User: The target is the N-terminal domain of Peptidase_S41 from Dyella.

Target sequence: MRTTTFVLLLIFPMLSTAVQATDADSSVQAAEHLIQTHYAHRDRLATIHRVLGIDRRLGAYRAAASDAELVARVNADLRVASKDVDLRLMLKDTGEAARSAEQGGEVCRGRSNKPSRTPRIAYFDIDAHLRLAVPTCSPA

Starting binder: MIKYVRVYIEDKNGEYMPIELFPQEFKSKEEEEKYIKALLKELKDYEDSRIKIIGDNPRELSKEEIEKLRKEIQ

The predicted pose of the binder on its target:
């Protein structure tokens, strides 16, 4: 009886709902910052910022019930705003994320068509569960 | 009942870019209107926006309805 009451008081402030909502918005803002900094298609940044901002301010990301739902919602908005399948959020533990990083040996080419050491897609860890893929050079 | 709200934002080239917002459950017509007003406040920089409600009774808000709601926000 006492242990349950004590645990309820401590768990309620630590329940994932409030932390999840705060972490979700912070994760999306961190992703947006990384896109702003690294994304090759500079002309798409204003639209990406607006779309992610609208859904964030309306609470769409805080309402996600899981990291998988958060990823799906953010990627839907990124597809709309960027039309770029290579710009995406992903769960860190998926085999796809690991395989993409290993297979991402493709590098950018400079103006003289010389290869550079910059990977065509850069991967950034956002938090313990999320990774962002950002194209750093135009595919064509 | 869960409804989706889809917004089409017109860019400077006159092309609409769709946004599908997180599904909402409106307990009343008043709650739906309150949500749409909050959305229109976020869309103030996109004067020519289209708003479509998707679900059992899908409908697109008319420009007249949007203008009326914008005036109620001001």
């Amino acid at each position: 009886m006492r242990t349950t009451t004590f645990v309820l008081l401590l768990i309620f402030p630590m329940l994932s709902t409030a932390v999840q909502a705060t972490d979700a918005d912070s994760s999306v803002q961190a992703a947006e910052h990384l896109i702003q900094t690294h994304y090759a298609h500079r002309d798409r940044l204003a639209t990406i910022h607006r779309v992610l901002g609208i859904d964030r301010r309306l609470g769409a990301y805080r309402a996600a019930a899981s990291d998988a739902e958060l990823v799906a919602r953010v990627n839907a908005d990124l597809r709309v705003a960027s039309k770029d399948v290579d710009l995406r959020l992903m769960l860190k533990d998926t085999g796809e994320a690991a395989r993409s990083a290993e297979q991402g040996g493709e590098v950018c080419r400079g103006r003289s068509n010389k290869p550079s050491r910059t990977p065509r897609i850069a991967y950034f860890d956002i938090d313990a569960h999320l990774r962002l893929a950002v194209p750093t050079c135009s595919p064509a | 009942m869960i409804k989706y709200v889809r917004v089409y934002i017109e860019d400077k080239n006159g092309e609409y870019m769709p946004i599908e917002l997180f599904p909402q459950e409106f307990k009343s017509k008043e709650e739906e209107e309150k949500y749409i007003k909050a959305l229109l406040k976020e869309l103030k920089d996109y004067e020519d926006s289209r708003i479509k409600i998707i679900g059992d009774n899908p409908r697109e808000l008319s420009k007249e309805e949007i203008e009326k709601l914008r005036k109620e926000i001001q």

All structures and binding outcomes here are computed, not measured.

The first trial puts lysine in place of binder Leu21, which touches target Leu58, and aspartate in place of Pro23, which has no steady contact. Would this make a poorer binder?

Expert: Yes, a poorer one is predicted, with no reliable bound position. Charging a hydrophobic contact may be the cost, though Asp23 could contribute.

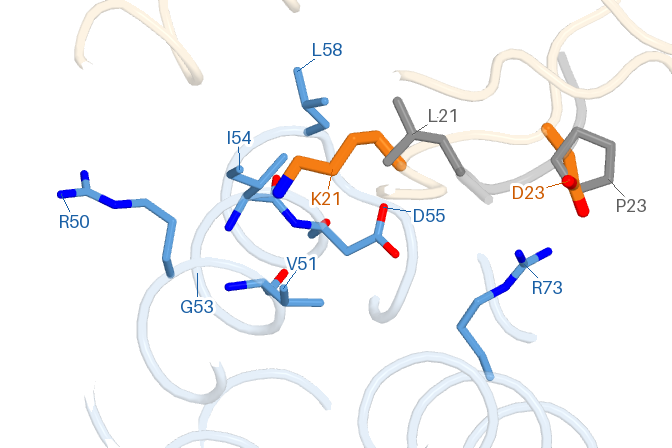
Lysine and aspartate in place of Leu21 and Pro23, with old side chains gray, new ones orange, and target residues, including Ile54 and Leu58, blue. Each close-up shows one of several predicted models, with close polar atoms joined by dashes; some don't hold up in repeat predictions, and the text doesn't count them.

User: The binder's loop residue Phe22 rests against target Ala60, Ala63 and Arg73. How does proline in its place stack up against the running best?

Expert: Behind it in predicted binding, with placement uncertain. Proline removes the aromatic ring and constrains the backbone; either could hurt.

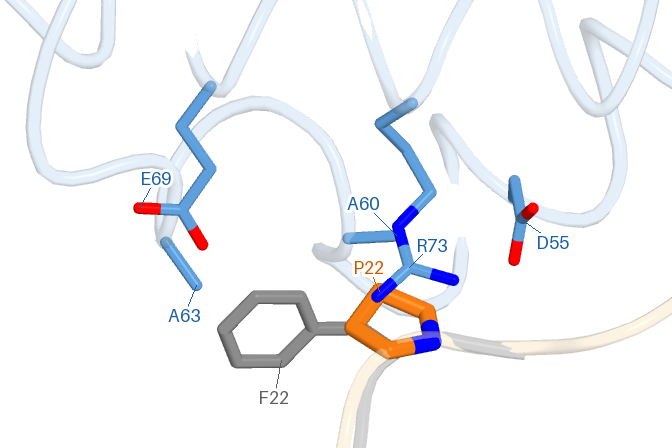
Proline in place of Phe22, with target Ala60, Ala63 and Arg73.

User: What happens with isoleucine in place of binder Met17, a strand residue touching target Thr47 and Val51, and alanine in place of Leu43, which grazes target Ile54?

Expert: Predicted binding weakens, and no dependable arrangement emerges. Branched isoleucine may lack methionine's reach, or alanine may leave a gap beside the binder's helix.

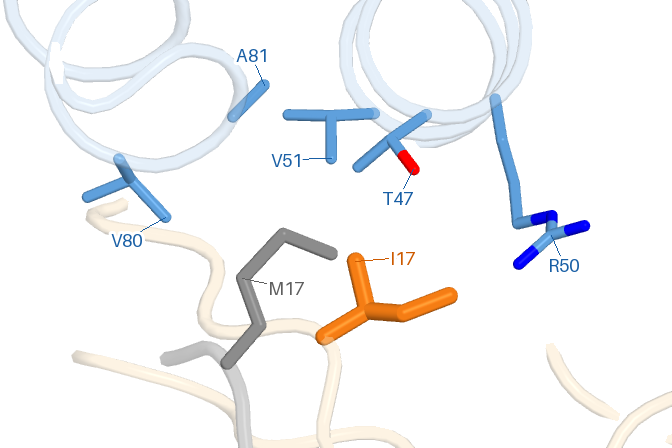
Isoleucine in place of Met17, with target Thr47 and Val51.

User: Might valine in place of Leu21 and asparagine in place of Phe22 weaken binding? This binder loop contacts target Leu58, Ala60, Ala63 and Arg73.

Expert: Yes, poorer binding is expected, without a clear docking position. Both substitutions remove hydrophobic surface that the loop probably needs.

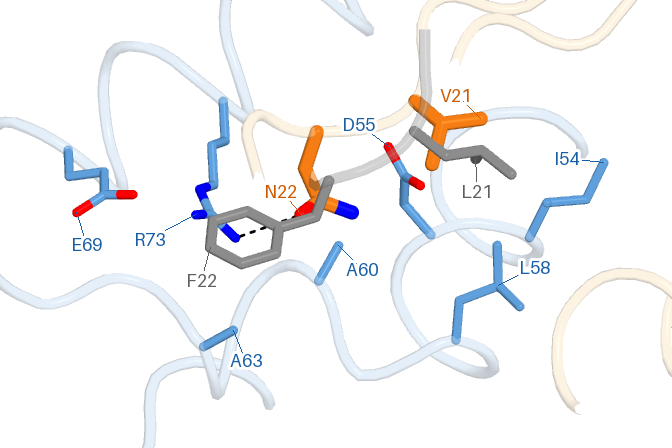
Valine and asparagine in place of Leu21 and Phe22, with target Leu58, Ala60 and Arg73.

User: Take tyrosine in place of binder Phe22, against target Ala60, Ala63 and Arg73, and valine in place of Ser49, which lacks steady contact. Does that sacrifice strength?

Expert: No, predicted strength improves, making this the running best. Tyr22 touches target Arg73 and forms a backbone hydrogen bond with target Asp55, while Val49 stays unengaged. Binder Ile9 and Ile19 gain target Arg50, and binder Leu21 gains target Ile54. The interface seems to settle more snugly, though neither substitution is tested alone.

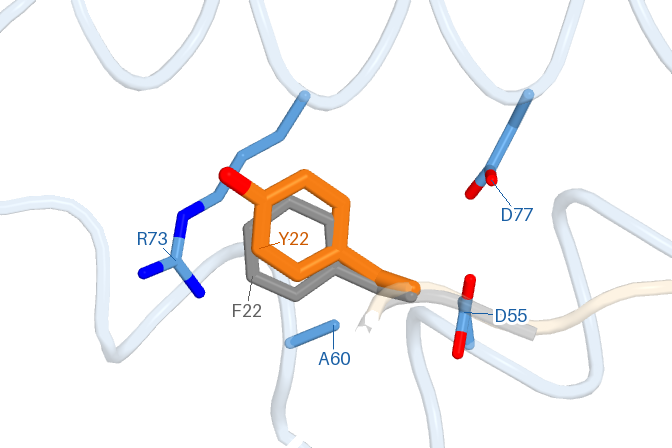
Tyrosine in place of Phe22, with target Asp55, Arg73 and Asp77.

User: Glu42, in the binder's first helix, forms a salt bridge with target Arg57. Is complex formation favoured or disfavoured by proline in its place?

Expert: Strongly disfavoured in the prediction, which finds no convincing complex. Proline removes the charge and probably distorts the helix.

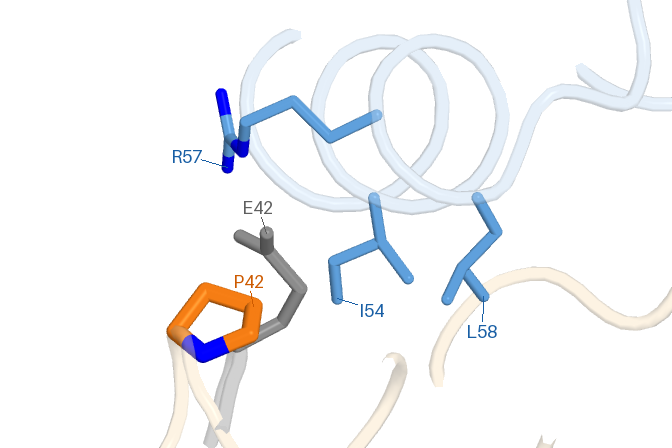
Proline in place of Glu42, with target Ile54, Arg57 and Leu58.

User: Suppose glutamine were in place of binder Glu20, a strand residue brushing target Asp77 and Val80. Would the binder be poorer?

Expert: No, a better one is predicted, and Gln20 is kept. It grazes target Val51 and Val80; binder Tyr22 gains target Asp77, while binder Ile9 loses target Arg50. Removing a negative charge near that aspartate plausibly relieves repulsion.

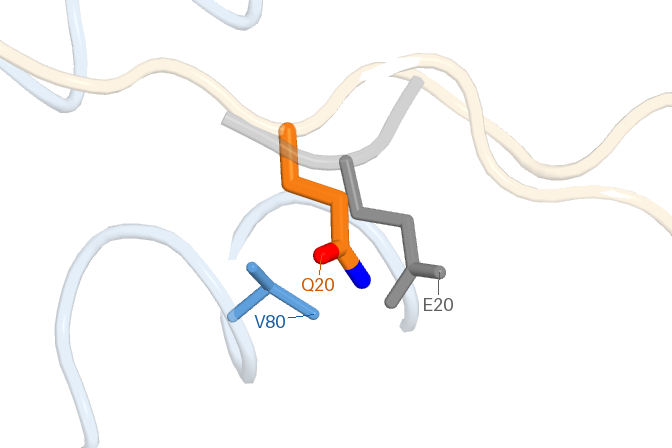
Glutamine in place of Glu20, with target Val80.

User: Binder Ile19 touches target Arg50 and Val51, Leu39 grazes target Ile54 and Leu58, and Glu42 pairs with target Arg57. How do tyrosine, phenylalanine and aspartate in their respective places compare with the running best?

Expert: Far behind in predicted binding, with no settled placement. The rings may crowd the interface, and shorter aspartate may miss the arginine.

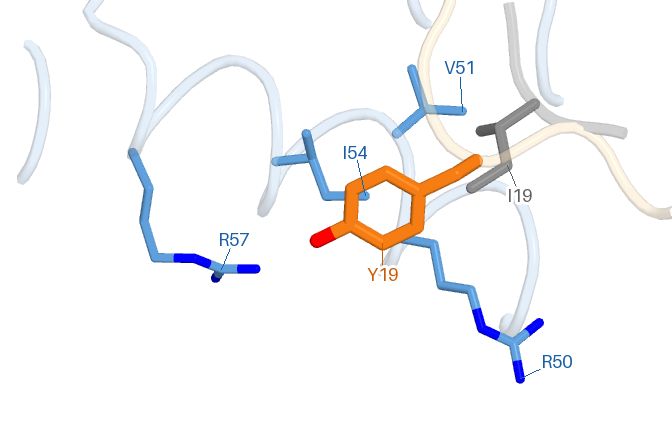
Tyrosine in place of Ile19, with target Arg50, Val51 and Ile54.

User: What happens with phenylalanine in place of binder Leu21, which touches target Ile54 and Asp55, and lysine in place of Leu39, which skims target Ile54 and Leu58?

Expert: Computed binding gets much weaker, and the contacts cannot be assigned reliably. Extra bulk in the loop or a charge beside the hydrophobic patch could be responsible.

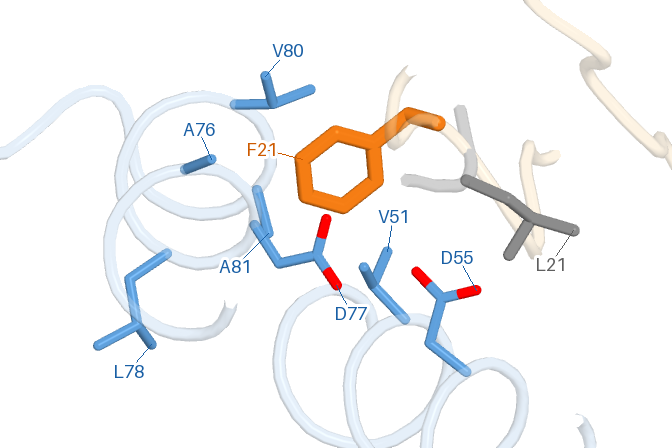
Phenylalanine in place of Leu21, with target Val51, Asp55 and Asp77.

User: Binder Ile19 touches target Arg50 and Val51; Tyr22 engages target Asp55, Arg73, Ala76 and Asp77. Might tryptophan and leucine in their respective places bind more poorly?

Expert: Yes, poorer binding is expected. Trp19 touches target Val51 and Ile54 and hydrogen-bonds to target Asp77, and binder Asp45 gains a salt bridge with target Arg50. But Leu22 retains only target Arg73, so the gains may not repay losing tyrosine's contacts.

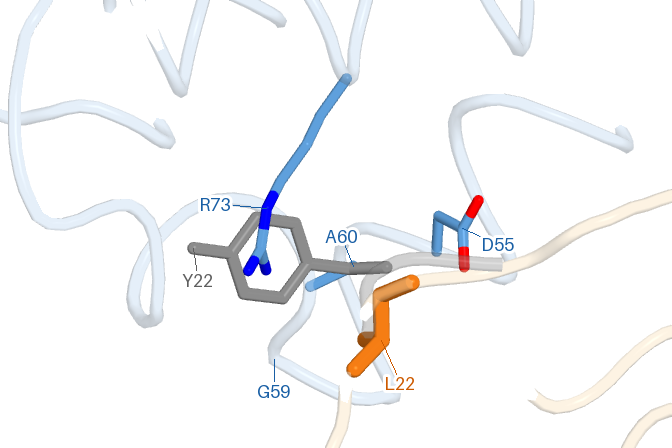
Leucine in place of Tyr22, with target Asp55 and Arg73.

User: Consider tyrosine in place of binder Ile19, against target Arg50 and Val51, with tryptophan in place of Ala38 and isoleucine in place of Leu39, both grazing target Leu58. Is strength sacrificed?

Expert: Yes, predicted strength falls sharply, with no trustworthy arrangement. Every variant with a ring at binder position 19 has lost ground, suggesting limited room, but each carries other substitutions.

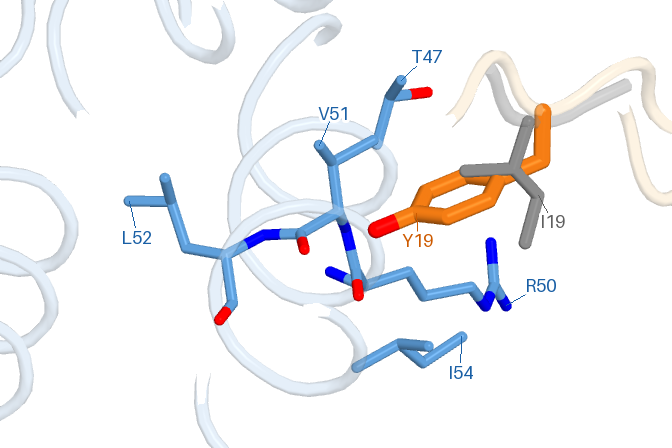
Tyrosine in place of Ile19, with target Thr47, Arg50 and Val51.

User: Neither Ile2 nor Pro18 of the binder makes steady target contact. Is complex formation favoured or disfavoured by lysine and arginine in their respective places?

Expert: Favoured, by prediction, and both join the running best. Lys2 stays unengaged, while Arg18 sits near target Lys83, a like charge, so their own contacts don't explain the gain. It may be indirect: binder Met17 gains target Ala46, and binder Tyr46 hydrogen-bonds to target Arg50.

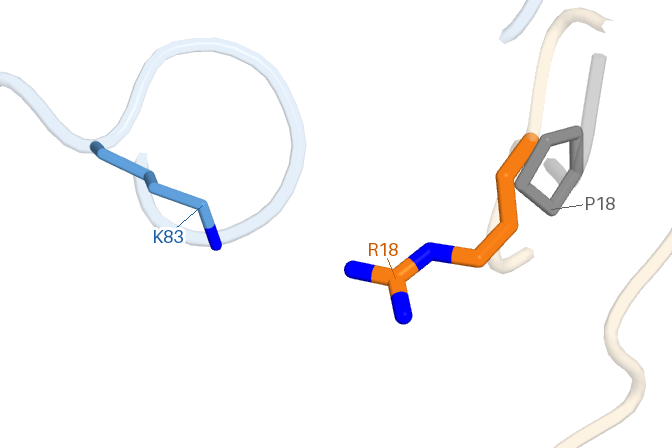
Arginine in place of Pro18, with target Lys83.

User: Binder Ile9 grazes target Arg50, Tyr22 engages target Asp55, Arg73, Ala76 and Asp77, and Leu39 touches target Leu58. Suppose leucine, histidine and alanine took their respective places. Would binding be poorer?

Expert: Yes, far poorer in the model, and the binder shifts. His22 touches target Ala60 and Arg73, Ala39 scarcely reaches target Leu58, and Leu9 has no steady contact. Binder Met17 and Ile19 both lose target Arg50. The smaller side chains at 22 and 39 may let the binder slip.

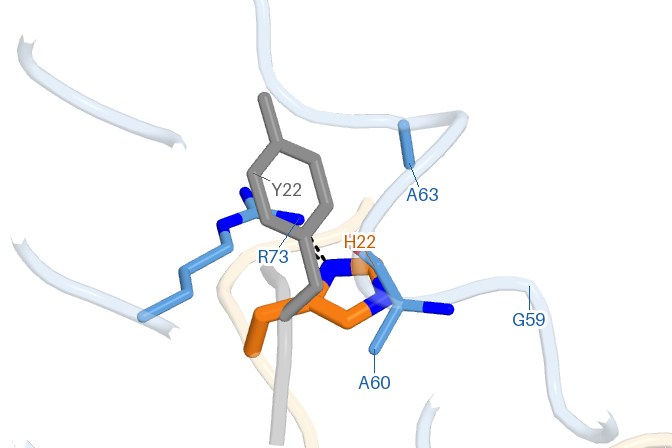
Histidine in place of Tyr22, with target Ala60 and Arg73.

User: Next is lysine in place of binder Ala38, which brushes target Leu58, and phenylalanine in place of loop residue Tyr46, which hydrogen-bonds to target Arg50. How does this stack up?

Expert: Far behind the running best in predicted binding. Lys38 leans on target Leu58, and Phe46 meets target Arg50 without the hydrogen bond. Binder Met17, Ile19 and Gln20 lose target Ala46, Arg50 and Val80, respectively. Either substitution could matter; one possibility is repulsion between the lysine and target Arg57.

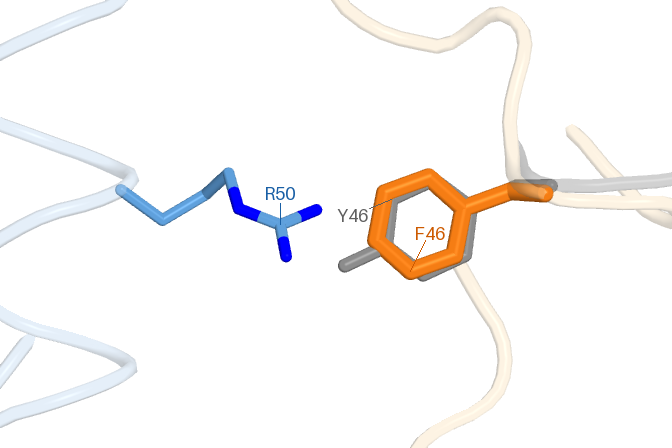
Phenylalanine in place of Tyr46, with target Arg50.

User: What happens with isoleucine in place of binder Met17, which touches target Ala46 and Arg50, and alanine in place of Glu42, the partner of target Arg57?

Expert: Predicted binding gets much weaker. Ile17 only skims the target, Ala42 keeps contact and a backbone hydrogen bond with the arginine but no salt bridge, and binder Gln20 and Leu21 lose contacts. Lost reach and lost charge are both plausible causes.

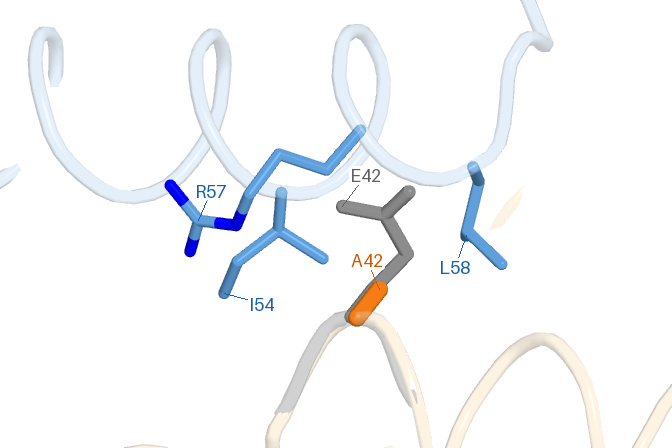
Alanine in place of Glu42, with target Ile54, Arg57 and Leu58.

User: Binder Lys3 has no steady contact, Ala38 brushes target Leu58, and Tyr46 hydrogen-bonds to target Arg50. Might alanine, glutamate and phenylalanine in their respective places bind more poorly?

Expert: No, better binding is expected, and all three are carried forward. Ala3 is unengaged, Glu38 grazes target Leu58, and Phe46 lies against target Arg50. Phe46 also appears in the losing Lys38 variant, so the difference may be charge: both other substitutions make the binder more negative, which could suit this arginine-bearing surface.

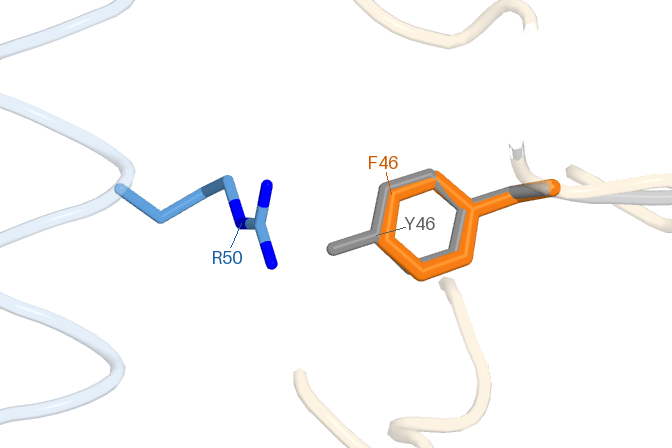
Phenylalanine in place of Tyr46, with target Arg50.

User: Take glutamate in place of binder Gln20, which touches target Val80, and alanine in place of Glu38, which grazes target Leu58. Does that sacrifice strength?

Expert: Yes, a large loss is predicted. Neither new residue holds a contact, and binder Met17 loses target Ala46 and Arg50. This fits the earlier preference for a neutral residue at 20, though removing Glu38 may contribute.

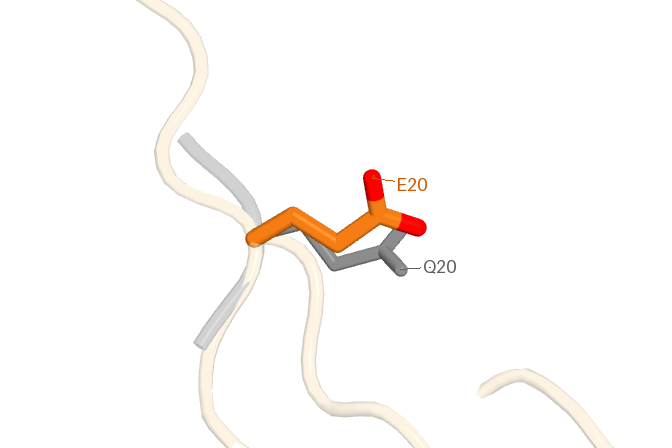
Glutamate in place of Gln20, with no target residue near enough to draw.

User: Binder Ile19 touches target Arg50 and Val51; Glu42 touches target Ile54 and pairs with target Arg57. Is complex formation favoured or disfavoured by serine and glutamine in their respective places?

Expert: Heavily disfavoured in the prediction, with placement unresolved. Serine offers little hydrophobic surface and glutamine cannot form a salt bridge, so both anchors probably suffer.

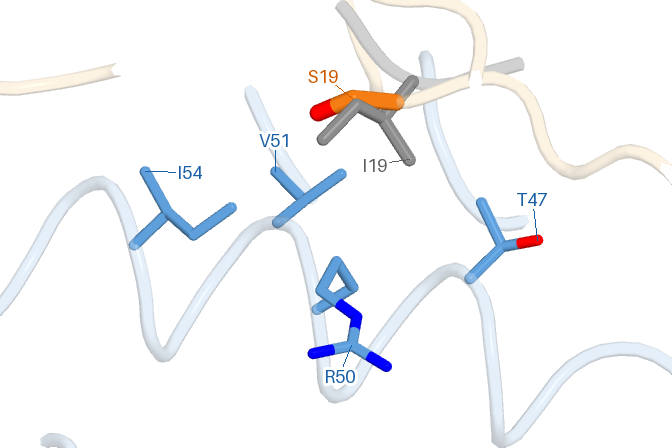
Serine in place of Ile19, with target Arg50 and Val51.

User: Suppose aspartate were in place of binder Glu42, paired with target Arg57, and glutamate in place of Phe46, against target Arg50. Would this be a poorer binder?

Expert: Yes, a far poorer one is predicted, with no credible bound arrangement. Negative charge alone seems insufficient: aspartate may fall short, and glutamate lacks the ring's flat surface.

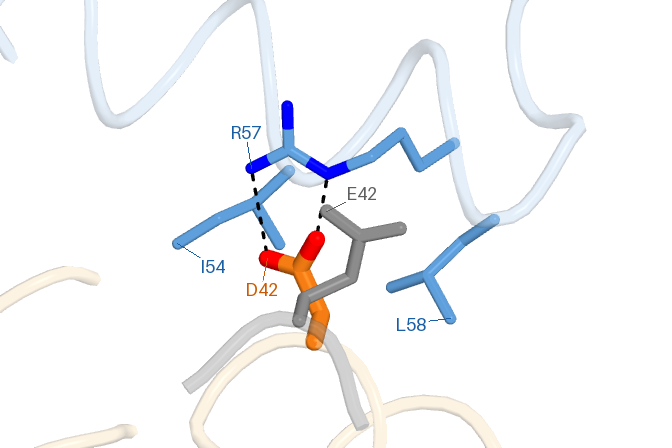
Aspartate in place of Glu42, with target Ile54, Arg57 and Leu58.

User: Which design is best overall, and what does this target want?

Expert: The best carries Lys2, Ala3, Arg18, Gln20, Tyr22, Glu38, Phe46 and Val49. It is predicted to bind far better than the start, with a confidently modelled interface.

Final binder: MKAYVRVYIEDKNGEYMRIQLYPQEFKSKEEEEKYIKELLKELKDFEDVRIKIIGDNPRELSKEEIEKLRKEIQ

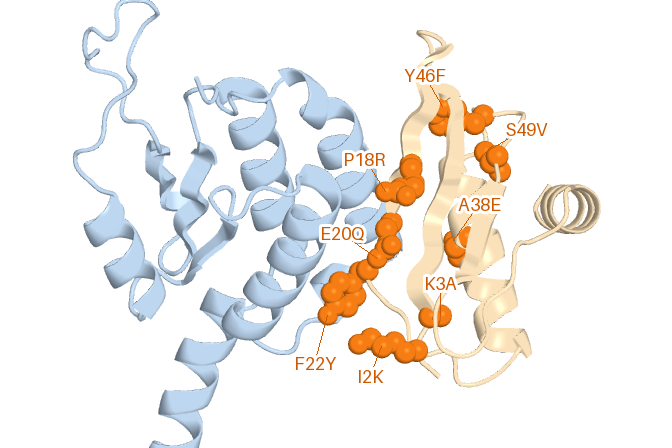
The final complex, with the target pale blue, the binder pale orange and side chains that differ from the start as orange spheres.

The predictions favour a binder strand with flexible Met17 against target Ala46 and Arg50, aliphatic Ile19 against target Arg50 and Val51, and neutral Gln20 against target Val80. In the following loop, they favour Leu21 on target Ile54 and Asp55, and Tyr22 on target Arg73, Ala76 and Asp77, with a backbone hydrogen bond to target Asp55. From the binder's helix, Tyr35 and Leu39 cover target Leu58, and Glu42 supplies the charge and length to pair with target Arg57. An aromatic residue at binder position 46 meets target Arg50.

On the binder, the predictions argue against proline at 22 or 42, an acid at 20, and replacing Glu42. More tentatively, since these substitutions come in groups, they discourage isoleucine at 17, rings or serine at 19, smaller residues at 22, lysine at 38, and replacing Leu21 or Leu39.